Interviewer: The target is a DUF2283 domain-containing protein from Methanobacteriaceae: MTITNSIEWEYDINGDSMFINEMEPYEYKESIEITDDIILDLDVNNKVVALEILDVSEVFGIEKKYIEQYLESIEADIITTDKLISIKALFTFSLDDESVPKVLDETTENDMGLLIPKTHLTTPAYAK

The starting minibinder is: NDLEEEVDELLEEVEENYPGHPNEPRFKRLVRQIPKMLKEANEAIEETDDEEVIEELKDKFIEKVKLVIERFEERVEFREKKRQ

This is the structural model for those sequences.
């Protein structure tokens, strides 16, 4: 069963990082690393409630000054097994009147055997 | 150098007031992120002998570090509110 949550985001140009969090209230438990550049926040039920990306301009190949202005939407799927945690995220930018997709697709070992529900995170259609 | 000392003082203050574990991923990222910024600032400073430009680069760097630390602290507070 996939849990679907609406998210909001904020880009910090000084640190070149993006924080993405669930809009509904949640009780934070802990953060885990997927890669050096990707961090997940978990709630007390191990549900993914936030995502942080570092070195965003390098990850997406988009100049820092344009990231906040041009980002239209974010969709992310978090899928786990007993051995792996995977995130696949689609960031859609509006560049020169075209929608340009940027994909984050990373997998790491589930060393602690976390039972993370299958989660879909999405920006609301009206958030634009 | 003087930027490194100022950065060390800023990081000591953050570490002293940080309520979480030293292995918390965002704190680890802060400790990694700031040395990258310092390296860039030092490279820019080494490319000029103009004392006014050097001071401007130093001031801009310190301002950026303070903003990054402020953002980190806001996220700590955000998460603490979510623990209630």
């Amino acid at each position: 069963m996939t849990i679907t949550n609406s998210i909001e985001w904020e880009y910090d140009i000084n640190g070149d990082s993006m924080f993405i969090n669930e809009m509904e209230p949640y009780e934070y438990k802990e953060s885990i690393e997927i890669t050096d550049d990707i961090i997940l926040d978990l709630d007390v039920n191990n549900k993914v409630v936030a995502l942080e990306i570092l070195d965003v301009s390098e990850v997406f190949g988009i100049e820092k000054k344009y990231i906040e202005q041009y980002l239209e939407s974010i969709e992310a799927d978090i899928i786990t097994t007993d051995k792996l945690i995977s995130i696949k995220a689609l960031f859609t930018f509006s560049l020169d009147d075209e929608s340009v997709p940027k994909v984050l697709d990373e997998t790491t070992e589930n060393d602690m055997g976390l039972l993370i529900p299958k989660t879909h995170l999405t920006t609301p259609a009206y958030a634009k | 150098n003087d930027l490194e000392e100022e950065v060390d003082e800023l990081l000591e203050e953050v570490e002293e007031n940080y309520p979480g574990h030293p292995n918390e991923p965002r704190f680890k990222r802060l400790v990694r992120q700031i040395p990258k910024m310092l390296k860039e600032a030092n490279e820019a400073i080494e490319e000029t002998d103009d004392e006014e430009v050097i001071e401007e680069l130093k001031d801009k760097f310190i301002e950026k570090v303070k903003l990054v630390i402020e953002r980190f602290e806001e996220r700590v507070e955000f998460r603490e509110k979510k623990r209630q």

Designer: Every structure and binding outcome here is computed by a predictive model, not measured.

Interviewer: What does M37N do to the binder?

Designer: Met37 only grazes the target's Asn14, and predicted affinity is essentially unchanged. Asparagine grazes it too, suggesting a peripheral position. The starting design remains the reference, on which mutants are built and judged until a better one replaces it.

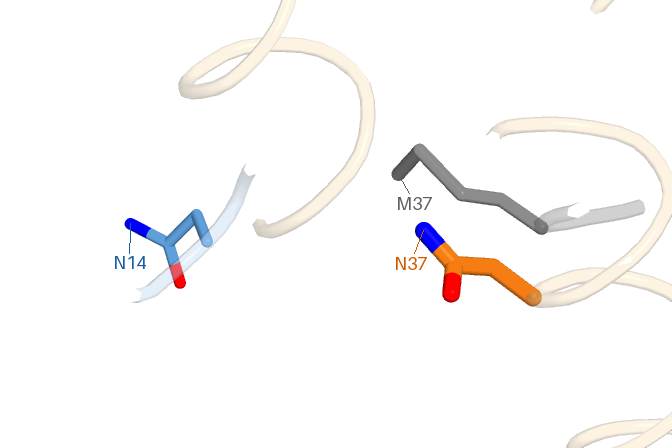
M37N beside target Asn14, with the old side chain gray, the new one orange and target residues blue. Here and below, any dashes link polar atoms that lie close in one sampled model; only those that persist from model to model count as bonds in the text.

Interviewer: And R32Q?

Designer: Arg32 forms a salt bridge with target Asp37. Predicted affinity decreases sharply. The mutant cannot be placed reliably, so its contacts are unknown, but losing a positive charge beside an acid is a plausible cause.

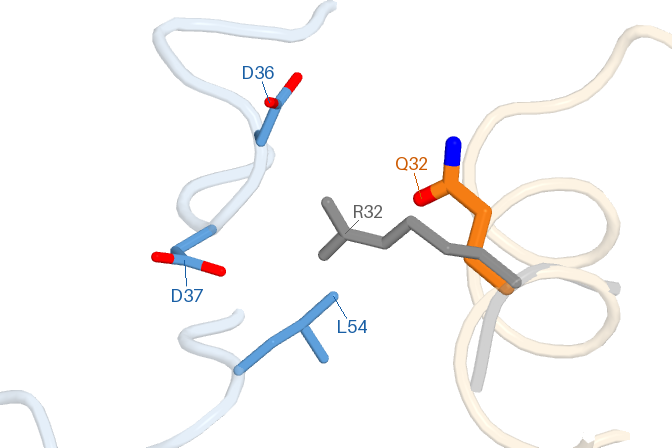
R32Q overlaid on the reference pose, near target Asp36, Asp37 and Leu54.

Interviewer: What about P25R?

Designer: Pro25 rests against target Ser31, Glu33 and Ile39. The mutant is a comparable predicted binder and is not kept. Arginine only skims the first two, and binder Lys28 loses its salt bridge to target Glu33, so these contacts seem dispensable.

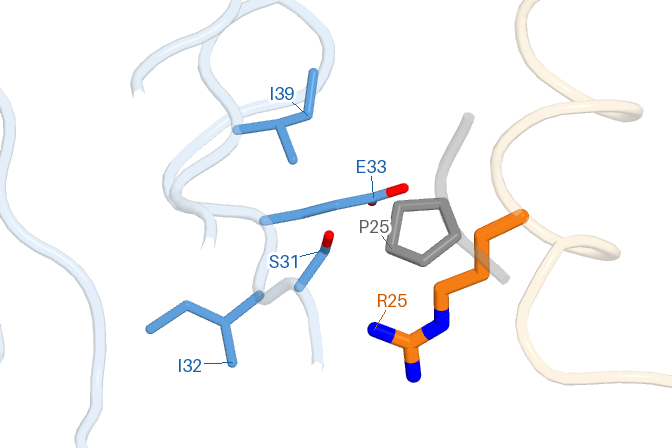
P25R with target Ser31, Ile32, Glu33 and Ile39.

Interviewer: How does R32Y fare?

Designer: It replaces the arginine paired with target Asp37 and gives a poorer predicted binder. No dependable pose emerges; presumably an aromatic ring cannot stand in for the charge.

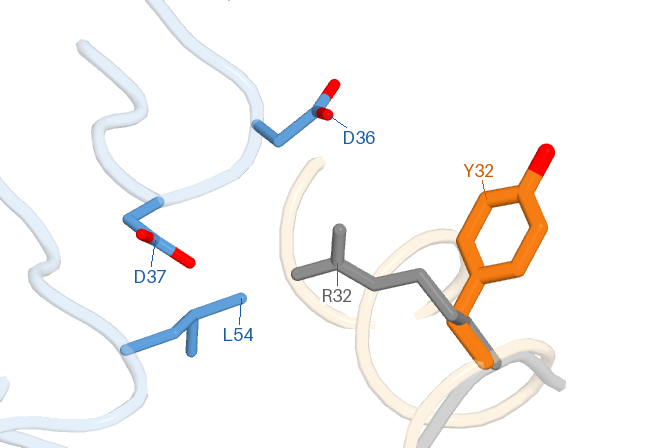
R32Y overlaid on the reference pose, near target Asp36, Asp37 and Leu54.

Interviewer: And Q33A together with F78I?

Designer: Gln33 hydrogen-bonds to the target's Gly15 backbone, while Phe78 brushes target Phe19, Asn21 and Tyr26. Predicted affinity holds level, and the reference stays. Ala33 hardly reaches Gly15, and Ile78 settles against Phe19. Binder Arg75 gains bonds to target Ser17 and Glu52, while binder Lys82 loses its backbone bond to target Tyr28. Gains may offset losses, though the mutations' effects cannot be separated.

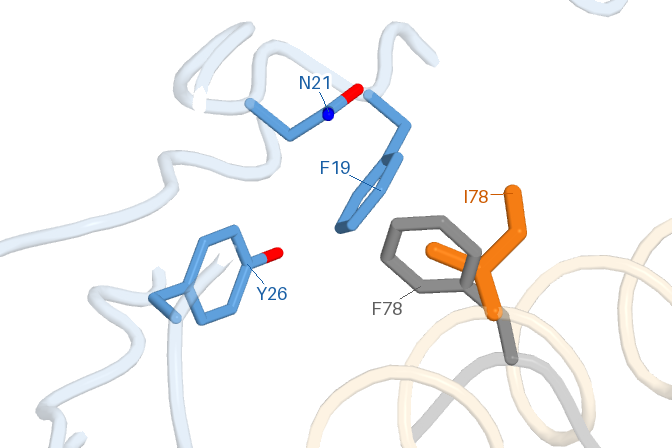
F78I with target Phe19, Asn21 and Tyr26.

Interviewer: What happens with K28R?

Designer: Lys28 pairs with target Glu33. Predicted affinity scarcely moves. Arginine keeps the salt bridge, so either positive side chain appears to serve, and lysine stays.

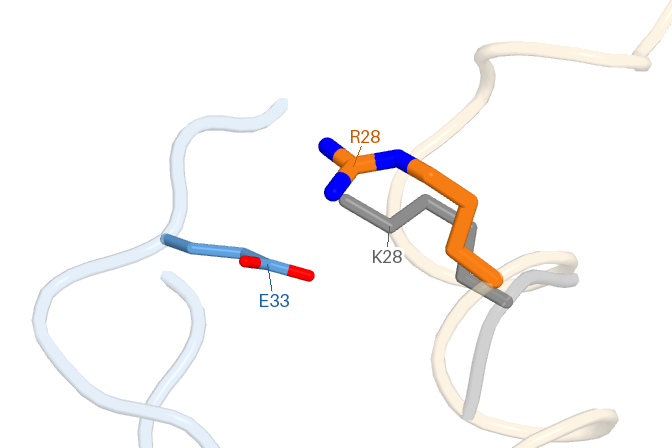
K28R beside target Glu33.

Interviewer: And Q33H?

Designer: Gln33 bonds to the target's Gly15 backbone. This is a similar predicted binder and is not adopted. Histidine preserves the hydrogen bond and leans on Gly15, which probably makes it an adequate substitute.

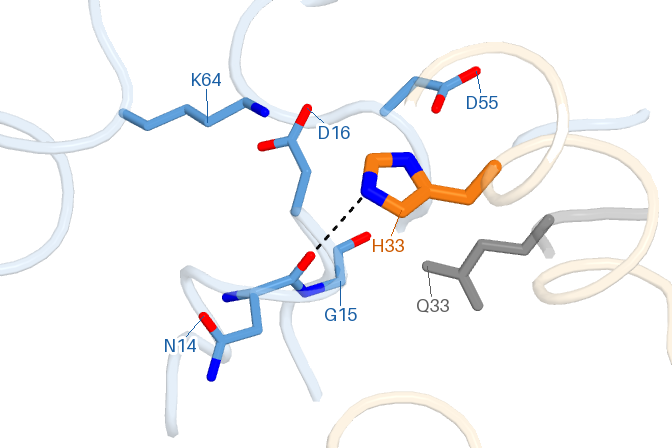
Q33H with target Asn14, Gly15, Asp16 and Asp55.

Interviewer: What about R29N?

Designer: Arg29 lies against target Leu54. Predicted affinity increases, and this becomes the reference. Asparagine retains that contact, while binder Lys28 gains a salt bridge to target Asp36 and binder Gln33 a hydrogen bond to target Asp55. The shorter side chain may let its neighbours on the second helix reach those acids.

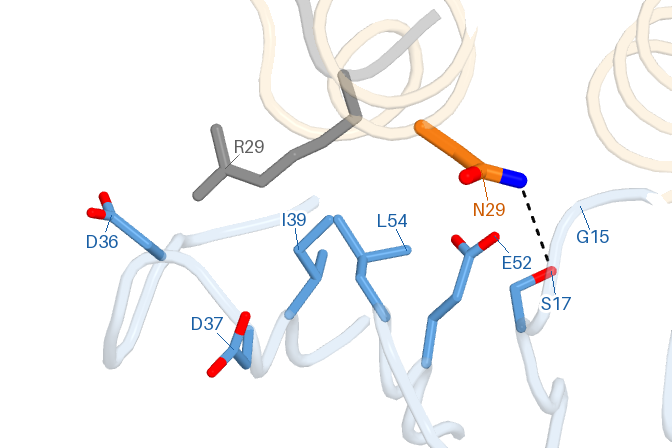
R29N with target Gly15, Asp36, Asp37 and Leu54.

Interviewer: How does R71W do?

Designer: Arg71, on the third helix, pairs with target Glu10 and touches Asp12. Predicted affinity is about the same, so arginine stays. Tryptophan spreads over target Asp12, Gly15, Ser17 and Leu54 and hydrogen-bonds to Ser17, perhaps compensating for the lost salt bridge.

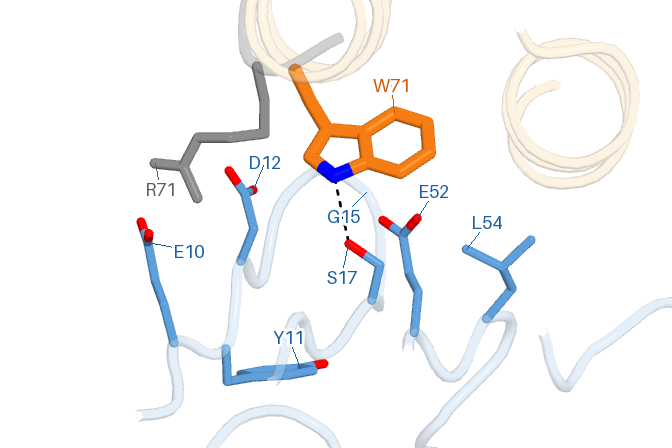
R71W with target Glu10, Asp12, Gly15, Ser17 and Leu54.

Interviewer: And K36D?

Designer: Lys36 makes a salt bridge with target Asp55. The mutant is a far poorer predicted binder, with no trustworthy pose. Reversing the charge probably turns attraction into repulsion.

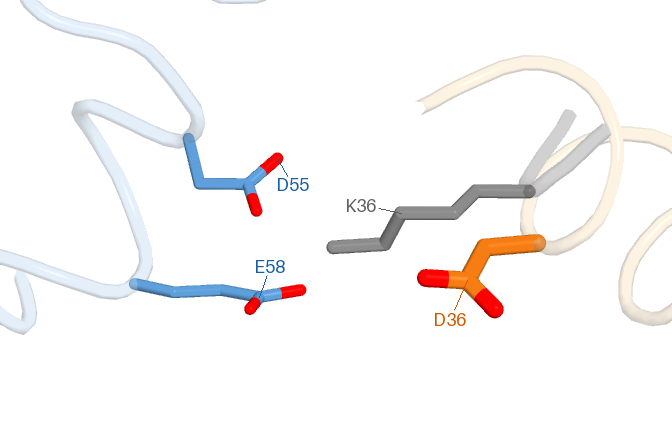
K36D overlaid on the reference pose, near target Asp55 and Glu58.

Interviewer: What does R32Q do now that the binder carries Asn29?

Designer: Here Arg32 bridges to both Asp37 and Asp55 on the target. Predicted affinity decreases again. Glutamine makes only glancing contact with Asp55, supporting the idea that this position needs its charge.

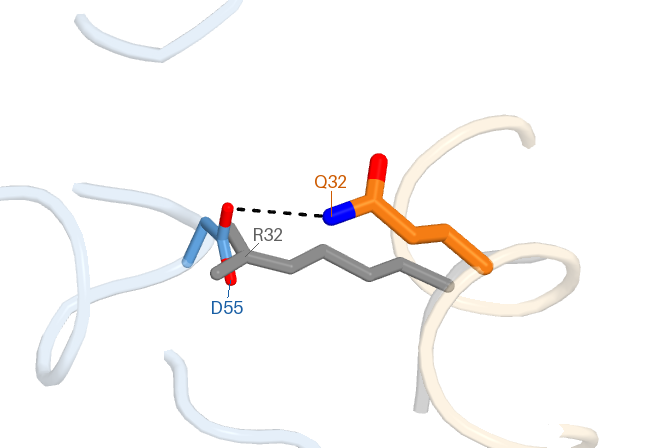
R32Q near target Asp55, with the reference binder overlaid on the mutant's pose.

Interviewer: And R75H?

Designer: Arg75 rests on target Phe19. There is a large decrease in predicted affinity. Histidine holds no consistent contact with the target, probably because it is shorter and mostly uncharged.

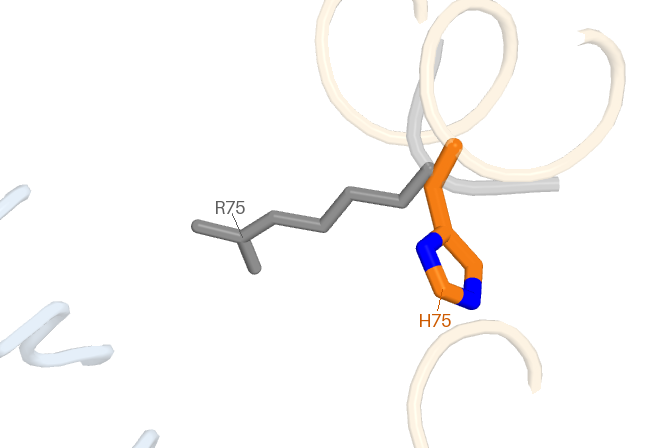
R75H with the reference binder overlaid on the mutant's pose and no target residue near enough to draw.

Interviewer: What about V68I?

Designer: Val68 sits against the target's loop at Asn14 and Gly15. The mutant is a better predicted binder and becomes the reference. Isoleucine touches the same residues, but binder Lys28 and Arg32 gain packing with target Glu33 and Leu54 respectively, and binder Arg75 bonds to the target's Ser17 backbone. A subtle shift in seating may be responsible.

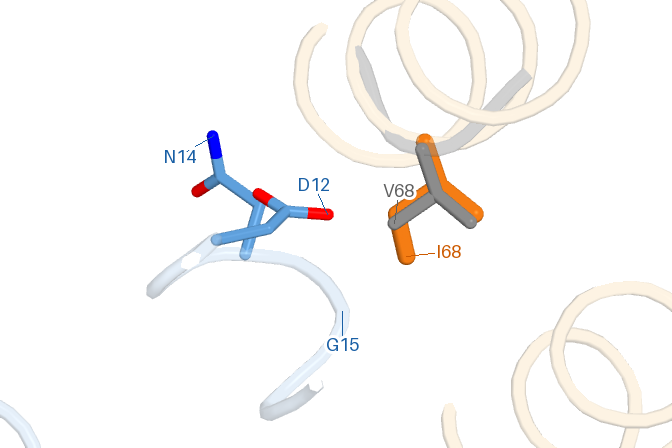
V68I with target Asp12, Asn14 and Gly15.

Interviewer: How does R26K fare?

Designer: In this reference, Arg26 only brushes target Tyr28 and Ser31. Predicted affinity decreases. Lysine finds no lasting partner, and binder Arg75 loses its bonds to target Ser17 and Glu52 while gaining a bridge to Glu10. The cost may be indirect, since the local contacts explain little.

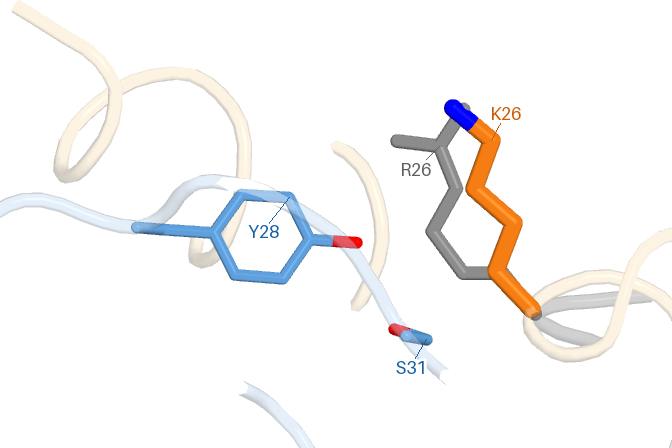
R26K with target Tyr28 and Ser31.

Interviewer: And F78W?

Designer: Phe78 now nestles against target Phe19 and Asn21. The mutation yields a poorer predicted binder. Tryptophan contacts target Tyr26 instead, and binder Pro25 and Lys28 lose some packing, although binder Arg26 gains contacts. The larger ring may not fit beside Phe19.

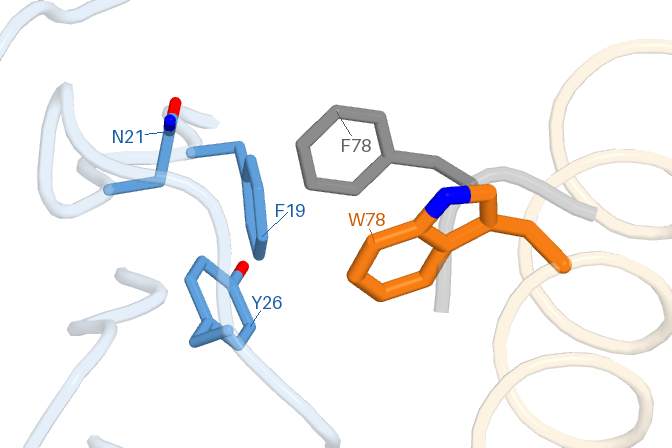
F78W with target Phe19, Asn21 and Tyr26.

Interviewer: What happens with R79I?

Designer: Arg79 lies on target Tyr28, hydrogen-bonds to Ser31 and forms salt bridges with Asp41 and Glu52. Predicted affinity decreases steeply. Isoleucine touches target Phe19 and Tyr28, but hydrophobic contact apparently cannot replace that polar network, even with binder Arg26 taking up Ser31 and Asp41.

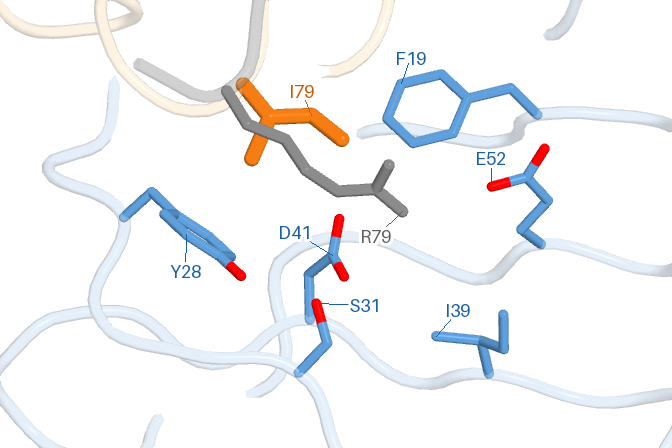
R79I with target Phe19, Tyr28, Ser31, Asp41 and Glu52.

Interviewer: And Q33I?

Designer: Gln33 now hydrogen-bonds to target Asp55. This is a much poorer predicted binder. Isoleucine merely skirts target Asn14, Gly15 and Asp16, and a side chain unable to hydrogen-bond probably suits this polar loop badly. Alanine is tolerated in the earlier double mutant, so branched bulk may matter too.

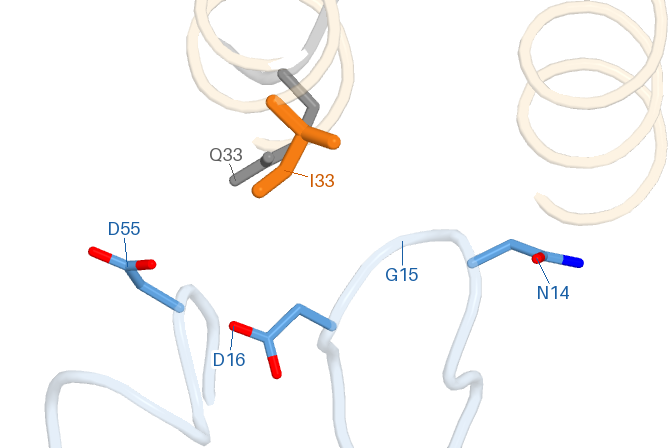
Q33I with target Asn14, Gly15, Asp16 and Asp55.

Interviewer: What about I68S together with R71K?

Designer: Ile68 contacts target Asn14 and Gly15, while Arg71 pairs with target Glu10 and touches Asp12. Predicted affinity increases, and both mutations enter the reference. Ser68 keeps the Asn14 contact; Lys71 keeps both partners and adds packing against Glu10. Binder Arg26 engages target Ser31, Ile39 and Asp41, perhaps outweighing packing lost by binder Pro25 and Lys28. Neither mutation can be credited alone.

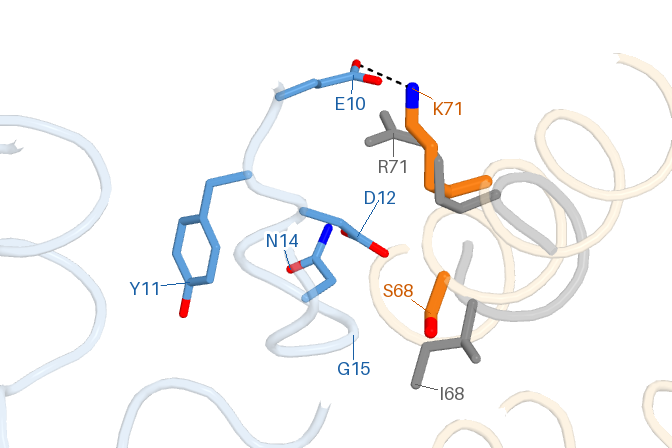
I68S and R71K with target Glu10, Asp12, Asn14 and Gly15.

Interviewer: How does Q33I do on this reference?

Designer: Gln33 here touches target Gly15 and Asp16 and bonds to Asp55. Predicted affinity decreases. Isoleucine retains only Gly15, and among other shifts, binder Arg26 lets go of target Ser31 and Ile39. Again, a branched hydrophobic residue seems ill suited here.

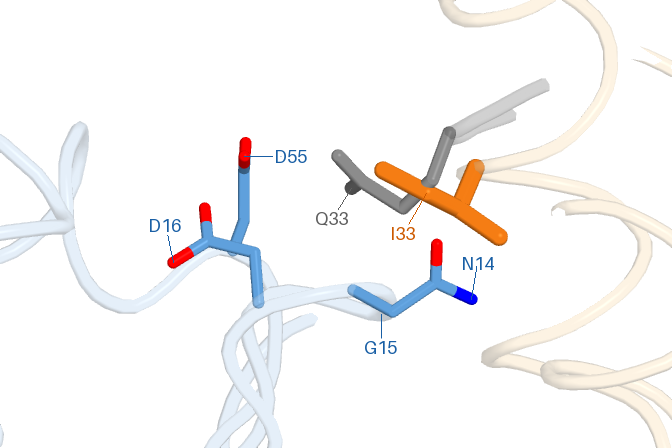
Q33I with target Asn14, Gly15, Asp16 and Asp55.

Interviewer: Which design comes out best overall?

Designer: The one carrying R29N, V68S and R71K relative to the start. It is a far better predicted binder, with a confidently modelled interface: NDLEEEVDELLEEVEENYPGHPNEPRFKNLVRQIPKMLKEANEAIEETDDEEVIEELKDKFIEKVKLSIEKFEERVEFREKKRQ

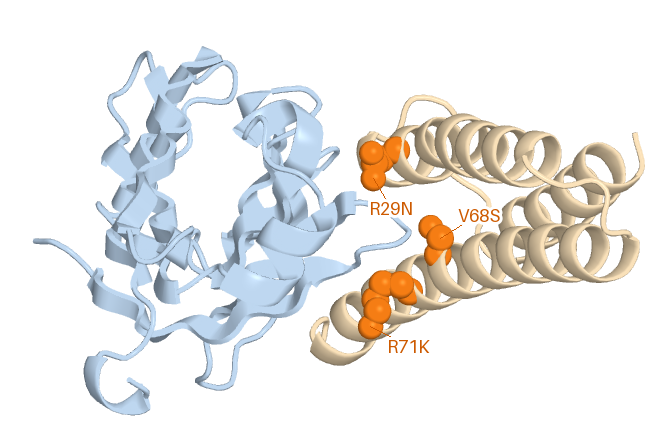
The final complex, with the target pale blue, the binder pale orange and side chains differing from the start as orange spheres.

Interviewer: So what does this target want from a binder?

Designer: The predictions favor positive side chains on two helices, facing the target's acids. On the binder's second helix, Arg32 meets target Asp37 and Asp55, Lys36 meets Asp55, and Arg26 meets Asp41 and Glu52. On the third, Arg79 shares those last two acids and rests on target Tyr28, while Arg75 reaches target Ser17, Phe19 and Glu52.

Charge is not favored everywhere. Binder position 29 does better with asparagine, which in the final model bonds to the target backbone at Gly15 and Asp55. Position 33 suits a hydrogen-bonding residue such as glutamine or histidine, and 78 a moderately sized hydrophobic one against target Phe19. Binder Ser68 and Lys71 are favored as a pair, while positions 25, 28 and 37 tolerate the substitutions tried.

The predictions argue against removing the binder's positive charge at 32, 75 or 79, reversing it at 36, or placing lysine at 26, isoleucine at 33 or tryptophan at 78.